# Side-chain preferences of a nanobody at a WD40 repeat surface

The target is a WD40 repeat domain-containing protein from Pseudomonadota, possibly a single domain of it, with the sequence: AQPTAALFDRTSAVFTLGDGSIRFEGGERTDAHDGAILCAAVHPSGDGVVTGGDDGRLVWSRRGAEPAVLAEAKAQWIDAVDAAPASGLIAFSWGRTLSVIDTADTG

The binder is a nanobody (VHH), which starts from the sequence: QVQLQESGGGLVQPGGSLRLSCAASGSDFSLYPMGWYRQAPGKQRELVAAIGTKGRTNYADSVKGRFTISRDNAKNTVYLQMNSLKPEDTAVYYCTARSILYRGTYWGQGTQVTVSS

Predicted starting complex, target first:
């Protein structure tokens, strides 16, 4: 699958692919989305990436772990995402809605 | 690169129907989220409908229940079926393909839809 973005988390390079998967430097691959990835940011912890897709999911992908669905929108794409490492916040959009997750509250 | 060509616009009476088509060329169409935007004179461009690579659809509230987006990956074509048309649907309609790479969004040249009695 063709790369759509590249980011560096605390560990190494992480690539988003056109088939909705994430590839980590070193070869590990995980199927983060059933659809295309539209946006990506490094998770506030520095471990892995958070991606939004046209499958309506906001997903956290890390080396050695199964993808974690952080949010899911019915009938909406996750169009934008950004993160604030100092505060542990993830901001994202779906349709005309803007939302924030505090990763300290989710564990 | 992706090139997009819209067709099917025209003049229609309120309550009527039109079907827009958008032919894509230049690469594997199945890898692109696709959409339709519209822009009326003096207004900002707005999303009308979008369809993901696995067929998940999304619609502006103003068109839900009246418009249907679909795709035929074998023909590299996306469609917008527009029913129960209203004068406020008058606009230039643009086909879009969301870039997989850092290129952003590809846009067609647009097709005019005019709803008038």
């Amino acid at each position: 699958a063709q790369p759509t973005a590249a980011l560096f988390d605390r560990t190494s390079a992480v690539f988003t692919l056109g088939d909705g998967s994430i590839r980590f430097e070193g070869g590990e691959r995980t199927d983060a989305h059933d659809g295309a990835i539209l946006c990506a940011a490094v998770h506030p912890s520095g471990d892995g990436v958070v991606t939004g897709g046209d499958d309506g999911r906001l997903v956290w992908s890390r080396r050695g772990a199964e993808p974690a669905v952080l949010a899911e929108a019915k009938a909406q794409w996750i169009d934008a995402v950004d993160a604030a490492p100092a505060s542990g916040l993830i901001a994202f959009s779906w349709g005309r809605t803007l939302s924030v997750i505090d990763t300290a509250d989710t564990g | 690169q992706v090139q997009l060509q819209e067709s099917g616009g025209g003049l229609v009476q309120p309550g009527g129907s039109l079907r827009l088509s958008c032919a894509a060329s230049g690469s594997d169409f199945s890898l692109y989220p696709m959409g339709w935007y519209r822009q009326a004179p003096g207004k900002q461009r707005e999303l009308v409908a979008a369809i993901g690579t696995k067929g998940r659809t999304n619609y502006a509230d103003s068109v839900k229940g009246r418009f249907t987006i679909s795709r035929d990956n074998a023909k590299n074509t996306v469609y917008l079926q527009m029913n129960s048309l209203k004068p406020e649907d008058t606009a230039v309609y643009y086909c879009t393909a969301r870039s997989i790479l850092y290129r952003g969004t590809y846009w067609g040249q647009g097709t005019q839809v005019t709803v008038s009695s």

Residues are numbered sequentially along each chain, not by an antibody scheme. Every structure and binding effect described here is computed rather than measured.

The site combines the target's strand residues T4 and L38 with loops around A36, D54 and W77. In the starting model, the binder's P33 in CDR1 and A50 in CDR2 lie against target W77. Further along CDR2, T53, K54 and R56 meet the loops, while R98 and I100 in CDR3 rest on the strands. Each candidate makes one substitution in the best design so far and is compared with that design.

## The CDR2 edge and the strands beneath CDR3

The first candidate changes T to F at position 57, a CDR2 residue that only grazes target A75. The substitution is predicted to destabilize the complex. No reliable pose emerges, and so slight an original contact does little to explain the loss.

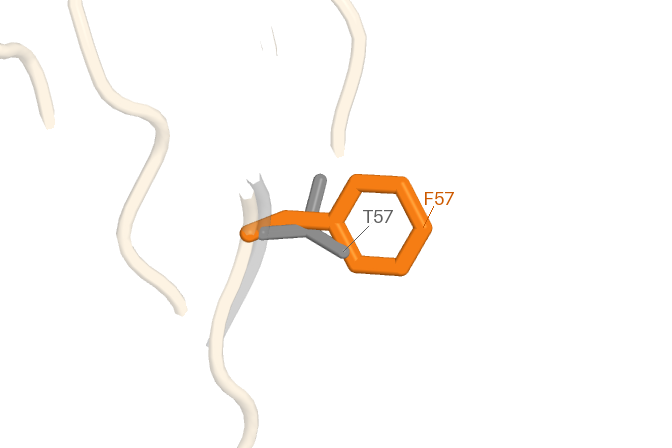
T to F at position 57, with no target residue near enough to draw; close-ups show the old side chain in gray, the new in orange and target residues in blue. Only one of the repeated predictions is pictured each time, with dashes for its possible hydrogen bonds; the description keeps to bonds found in a majority of the models.

In CDR3, the next substitution is I to F at position 100, where isoleucine rests on target T4. The modelled complex seems more tightly bound, and F100 is carried forward. The ring lies against target A5, T16, I37, L38, C39 and A40, and the binder's R103 gains a hydrogen bond to the backbone of target T4. A broad aromatic side chain probably covers this largely nonpolar patch better than isoleucine can.

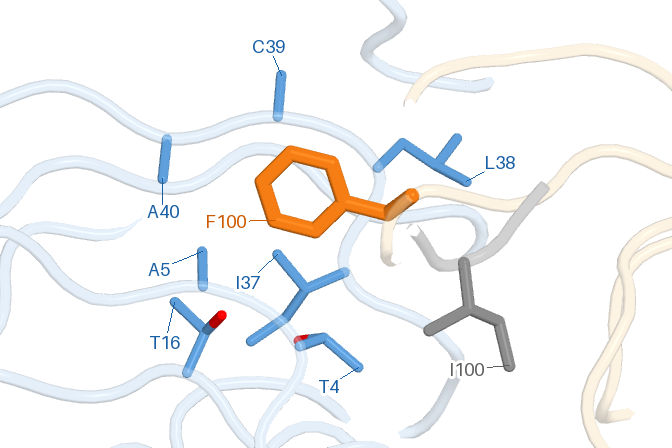
I to F at position 100, among target T4, A5, T16 and I37 to A40.

The binder's R98 now lies against target L38, hydrogen-bonds to the backbones of L38 and D79, and forms a salt bridge with D79. Changing R to T at position 98 brings a large predicted regression from the best design so far. The binder cannot be placed with confidence, plausibly because threonine has neither the reach nor the charge to engage D79.

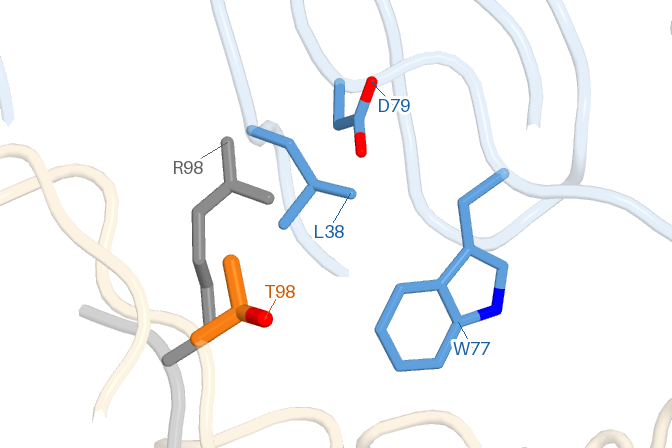
R to T at position 98, near target L38, W77 and D79.

Another candidate changes R to Q at position 98, the same partner of target L38 and D79. This binder is predicted to underperform the best design so far by a wide margin, and its pose is uncertain. Glutamine is fairly long and can donate hydrogen bonds, so its lack of charge may be what matters.

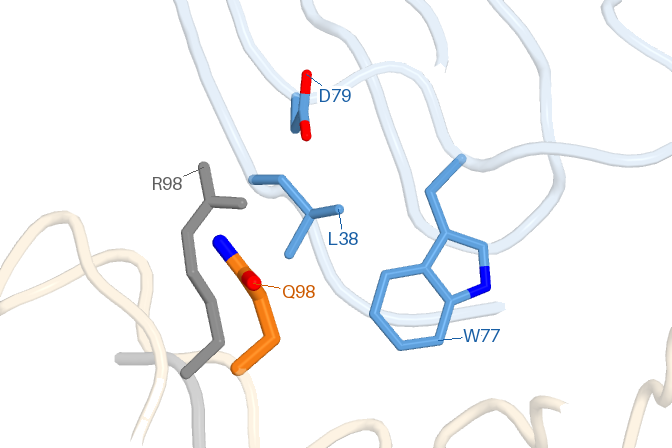
R to Q at position 98, near target L38, W77 and D79.

With R to N at position 98, a shorter amide replaces the arginine that pairs with target D79. Predicted affinity is severely compromised. There is no dependable pose, which again suggests that a neutral polar group cannot stand in for the salt bridge.

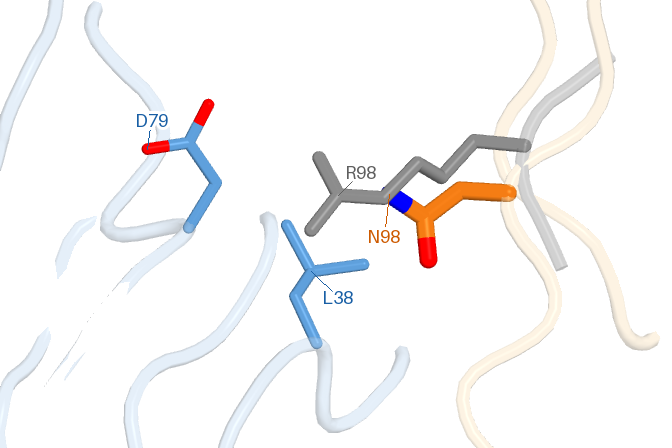
R to N at position 98, near target L38 and D79.

Further along CDR3, L to F at position 101 alters a residue that sits against target T4. The computed effect is to destabilize the complex. The model settles on no clear arrangement; a rigid ring may fit less easily than leucine near the start of the target chain.

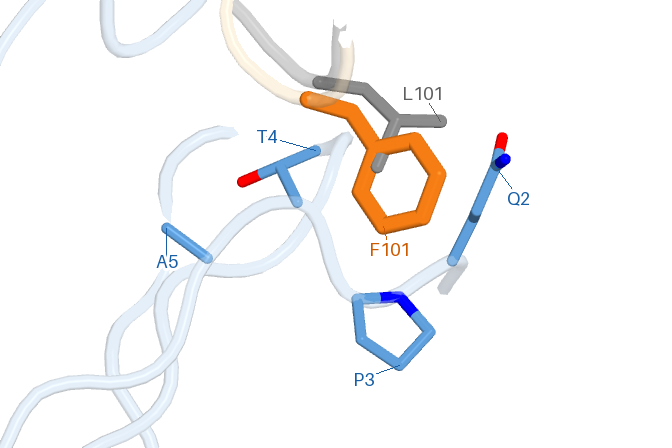
L to F at position 101, beside target Q2, P3, T4 and A5.

The substitution R to L at position 98 puts a hydrocarbon in place of the arginine touching target L38 and D79. The complex seems far more loosely bound in the prediction and lacks a trustworthy pose. Leucine could in principle pack against L38, but it shares the likely defect of the other replacements, offering D79 no positive charge.

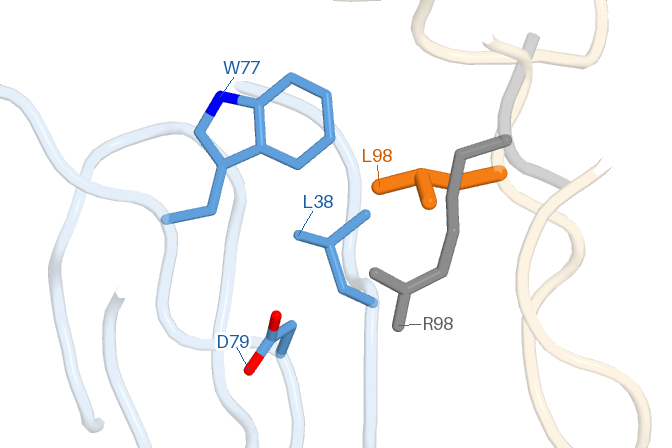
R to L at position 98, near target L38, W77 and D79.

## CDR1 and CDR2 against the target's loops

In CDR1, P to G at position 33 removes a ring that contacts target A36, D54 and W77. The result is a steep predicted regression, with no secure placement of the binder. Glycine presumably leaves the tryptophan uncovered, and may also loosen the binder's loop.

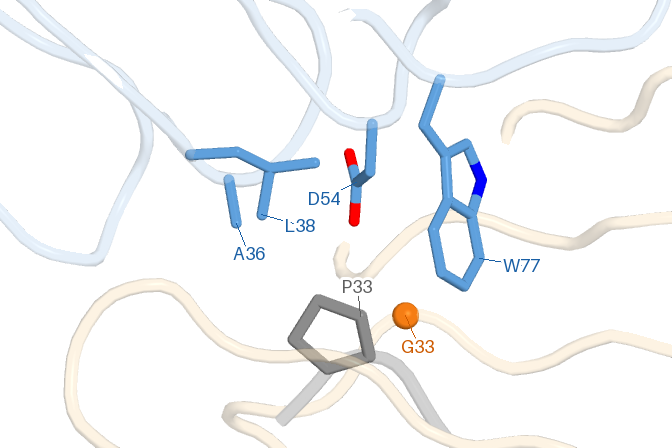
P to G at position 33, near target A36, L38, D54 and W77.

In CDR2, G to R at position 52 changes a residue that just brushes target D54 and W77. The binder is expected to fall far short of the best design so far, and no convincing pose is found. Although an acidic partner is close, there is probably too little room for arginine.

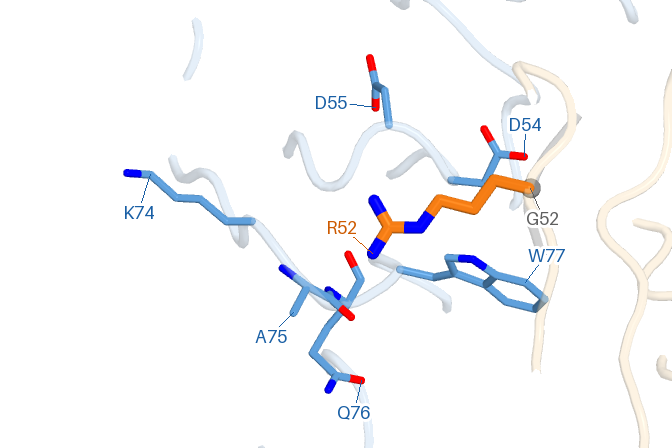
G to R at position 52, near target D54, D55 and K74 to W77.

The binder's R56 lies along target D55 and hydrogen-bonds to its backbone. With R to S at position 56, computed affinity is badly compromised. The pose is unresolved, perhaps because serine is too short to reach that backbone and brings no positive charge to an acidic loop.

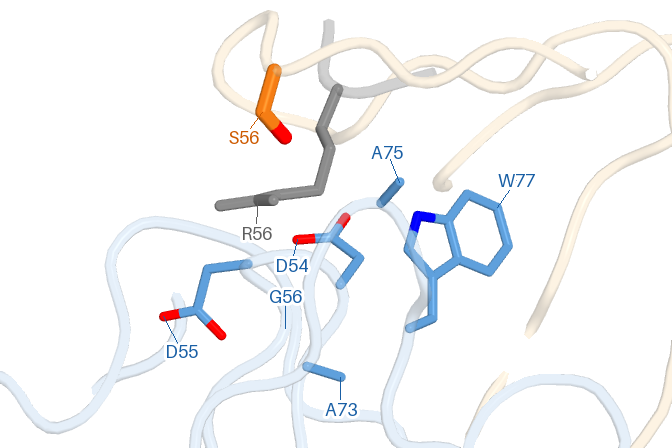
R to S at position 56, near target D54, D55, G56, A73, A75 and W77.

The next candidate changes K to R at position 54, where the binder's lysine rests on target D34 and G35. The substitution is predicted to destabilize the complex. Arginine stays against D34, forms a salt bridge with it and hydrogen-bonds to the backbone of target D19, but the binder's T53 loses a hydrogen bond to target D54. The new interactions may not repay the disturbance next door.

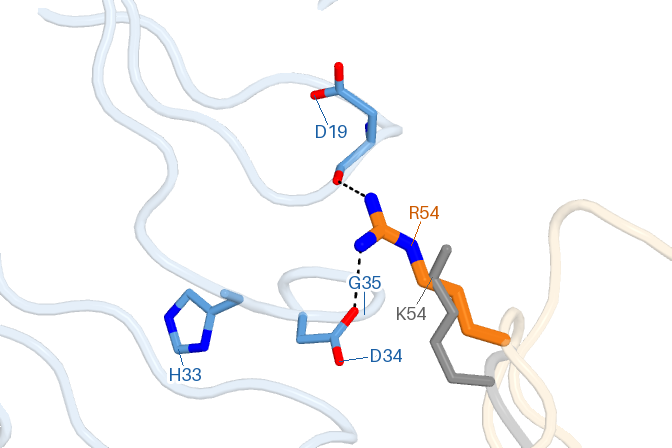
K to R at position 54, near target D19, H33, D34 and G35.

Back in CDR1, P to D at position 33 replaces the proline lying against target A36, D54 and W77. The modelled complex seems much more loosely bound and has no well-defined pose. A carboxylate is probably a poor partner for the tryptophan and may be repelled by target D54.

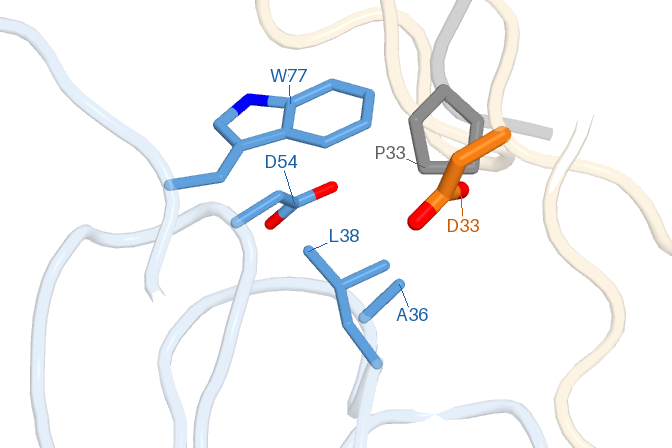
P to D at position 33, near target A36, L38, D54 and W77.

In CDR2, N to Y at position 58 changes a residue in only light contact with target A75, Q76 and W77. This is a predicted improvement on the best design so far, and Y58 is retained alongside F100. Tyrosine packs against those same residues and hydrogen-bonds to the backbones of target D54 and G56. It appears to link two target loops, with its ring covering one and its hydroxyl reaching the other.

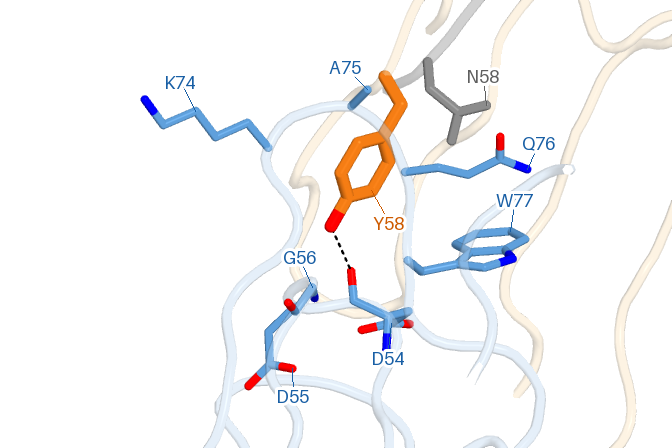
N to Y at position 58, among target D54 to G56 and K74 to W77.

The binder's T53 hydrogen-bonds to the backbone of target A36, and to target D54 through both its backbone and its side chain. With T to G at position 53, the binder is predicted to underperform greatly. It has no reliable pose, and the missing hydroxyl is a likely cause.

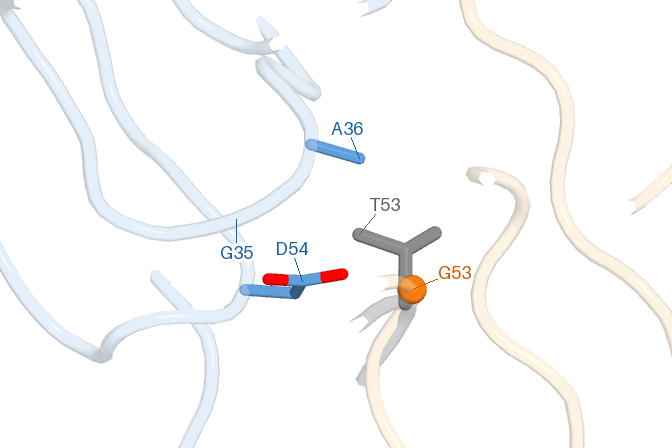
T to G at position 53, near target G35, A36 and D54.

The substitution P to L at position 33 again replaces the proline touching target A36, D54 and W77. Predicted affinity is improved, and L33 joins Y58 and F100. Leucine itself packs only on W77, but the binder's L31 now meets target G18, its framework residue L47 meets W77, and its R56 hydrogen-bonds to the backbone of target K74. Unlike glycine or aspartate, leucine offers the tryptophan a substantial nonpolar surface, and it may let the binder settle slightly differently.

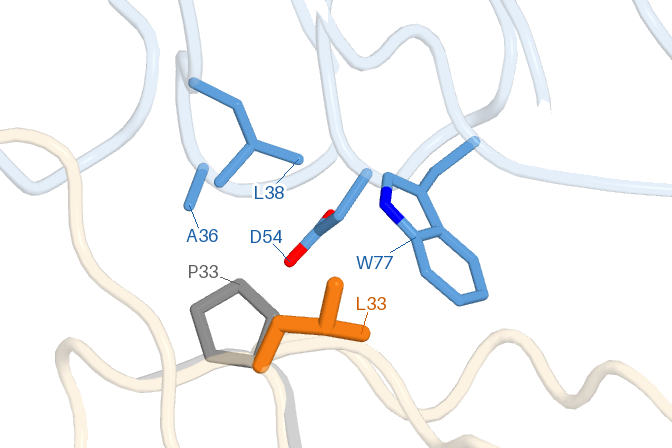
P to L at position 33, near target A36, L38, D54 and W77.

On this new background, K to R at position 54 is tested again, with the lysine still against target D34 and G35. It is predicted to destabilize the complex severely, and this time no credible pose appears. Conserving the charge is apparently not enough, though the contacts do not explain why the penalty has grown.

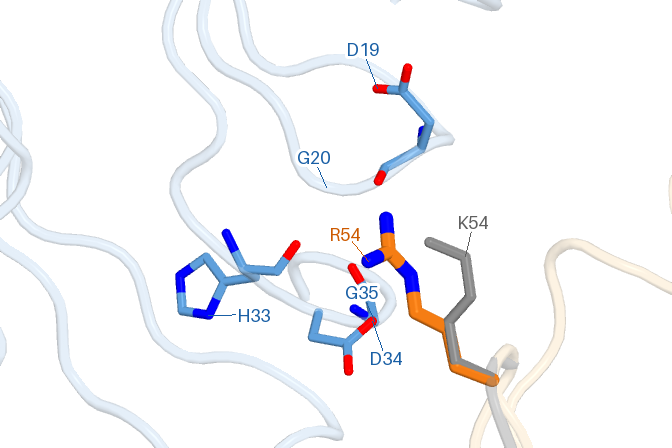
K to R at position 54, near target D19, G20, H33, D34 and G35.

Changing L to R at position 33 replaces the leucine that lies on target W77. The computed complex seems far more loosely bound, with the binder's position uncertain. Since aspartate also fares poorly here, this spot seems to favor a nonpolar side chain over either charge.

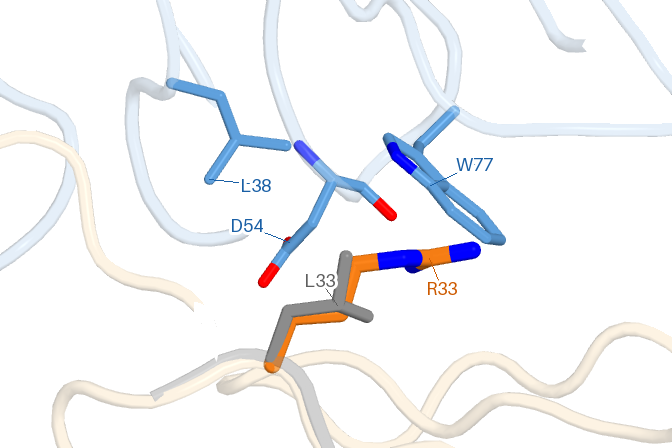
L to R at position 33, near target L38, D54 and W77.

## The A36 loop and the adjoining strand

The binder's T53 now packs against target A36 while keeping its hydrogen bonds to the A36 backbone and to target D54. The substitution T to Y at position 53 is a major predicted regression, and the model cannot place the binder firmly. Tyrosine keeps a hydroxyl but holds it much further out; taken with glycine, this suggests a need for a small side chain that can hydrogen-bond.

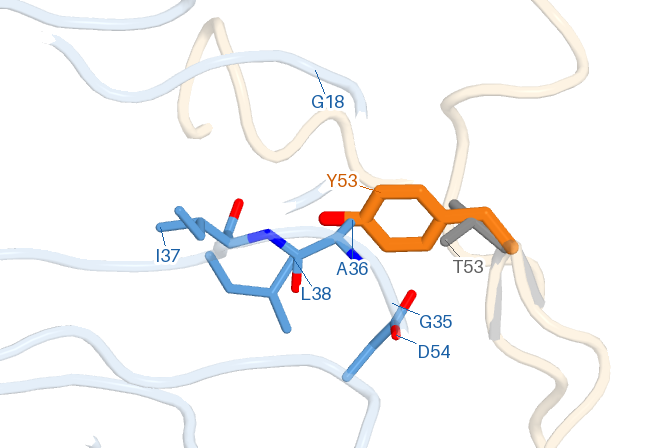
T to Y at position 53, near target G18, G35 to L38 and D54.

In CDR3, F to K at position 100 replaces the ring lying on target A5, I37, L38, C39 and A40. This binder is expected to underperform the best design so far by a large margin. No dependable pose results, probably because lysine gives up the broad packing and brings a charge into nonpolar surroundings.

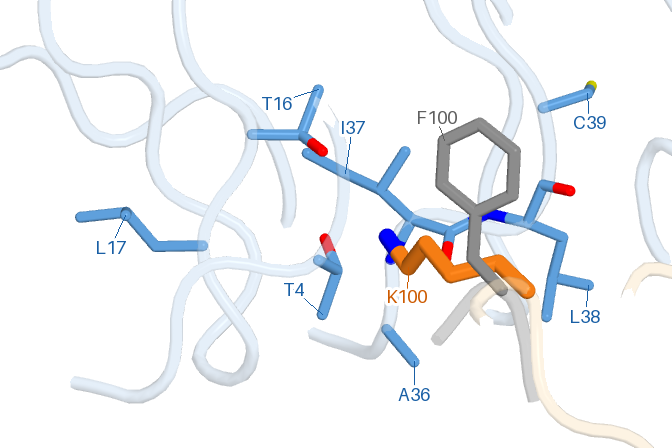
F to K at position 100, near target T4, T16, L17 and A36 to C39.

## The interface as a whole

The best design overall combines P to L at position 33, N to Y at position 58 and I to F at position 100. It has a confidently modelled interface and is predicted to bind far better than the starting nanobody.

Its sequence is: QVQLQESGGGLVQPGGSLRLSCAASGSDFSLYLMGWYRQAPGKQRELVAAIGTKGRTYYADSVKGRFTISRDNAKNTVYLQMNSLKPEDTAVYYCTARSFLYRGTYWGQGTQVTVSS

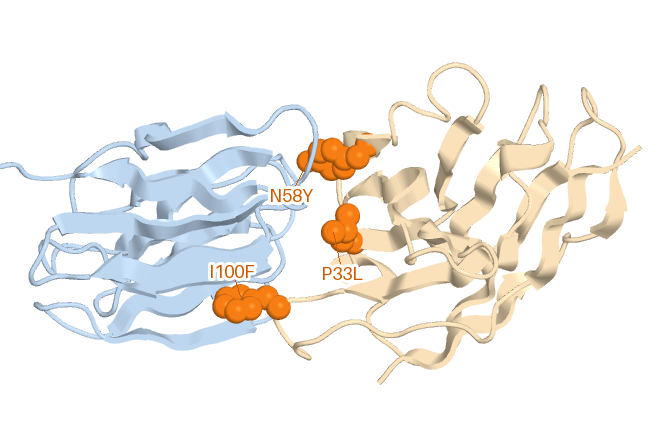
The final complex, with the target in pale blue, the binder in pale orange and the side chains that differ from the start as orange spheres.

The predictions favor a binder that covers two nonpolar areas of this target. The strand patch of A5 and I37 to A40 is best served by an aromatic ring at binder position 100. Target W77 suits leucine at position 33 and tyrosine at position 58, which also bonds to the backbone of the neighboring loop; the binder's L47 and A50 complete that packing.

Around these areas, the predictions favor keeping specific polar residues in the binder: arginine at 98 for the salt bridge to target D79, threonine at 53 for hydrogen bonds to target A36 and D54, arginine at 56 for the backbones of target D55 and K74, and lysine at 54 against target D34 and G35. They disfavor charge at binder positions 33 and 100, glycine at 33 or 53, neutral replacements at 98, serine at 56, arginine at 54, and the bulkier side chains tried at 52, 53, 57 and 101.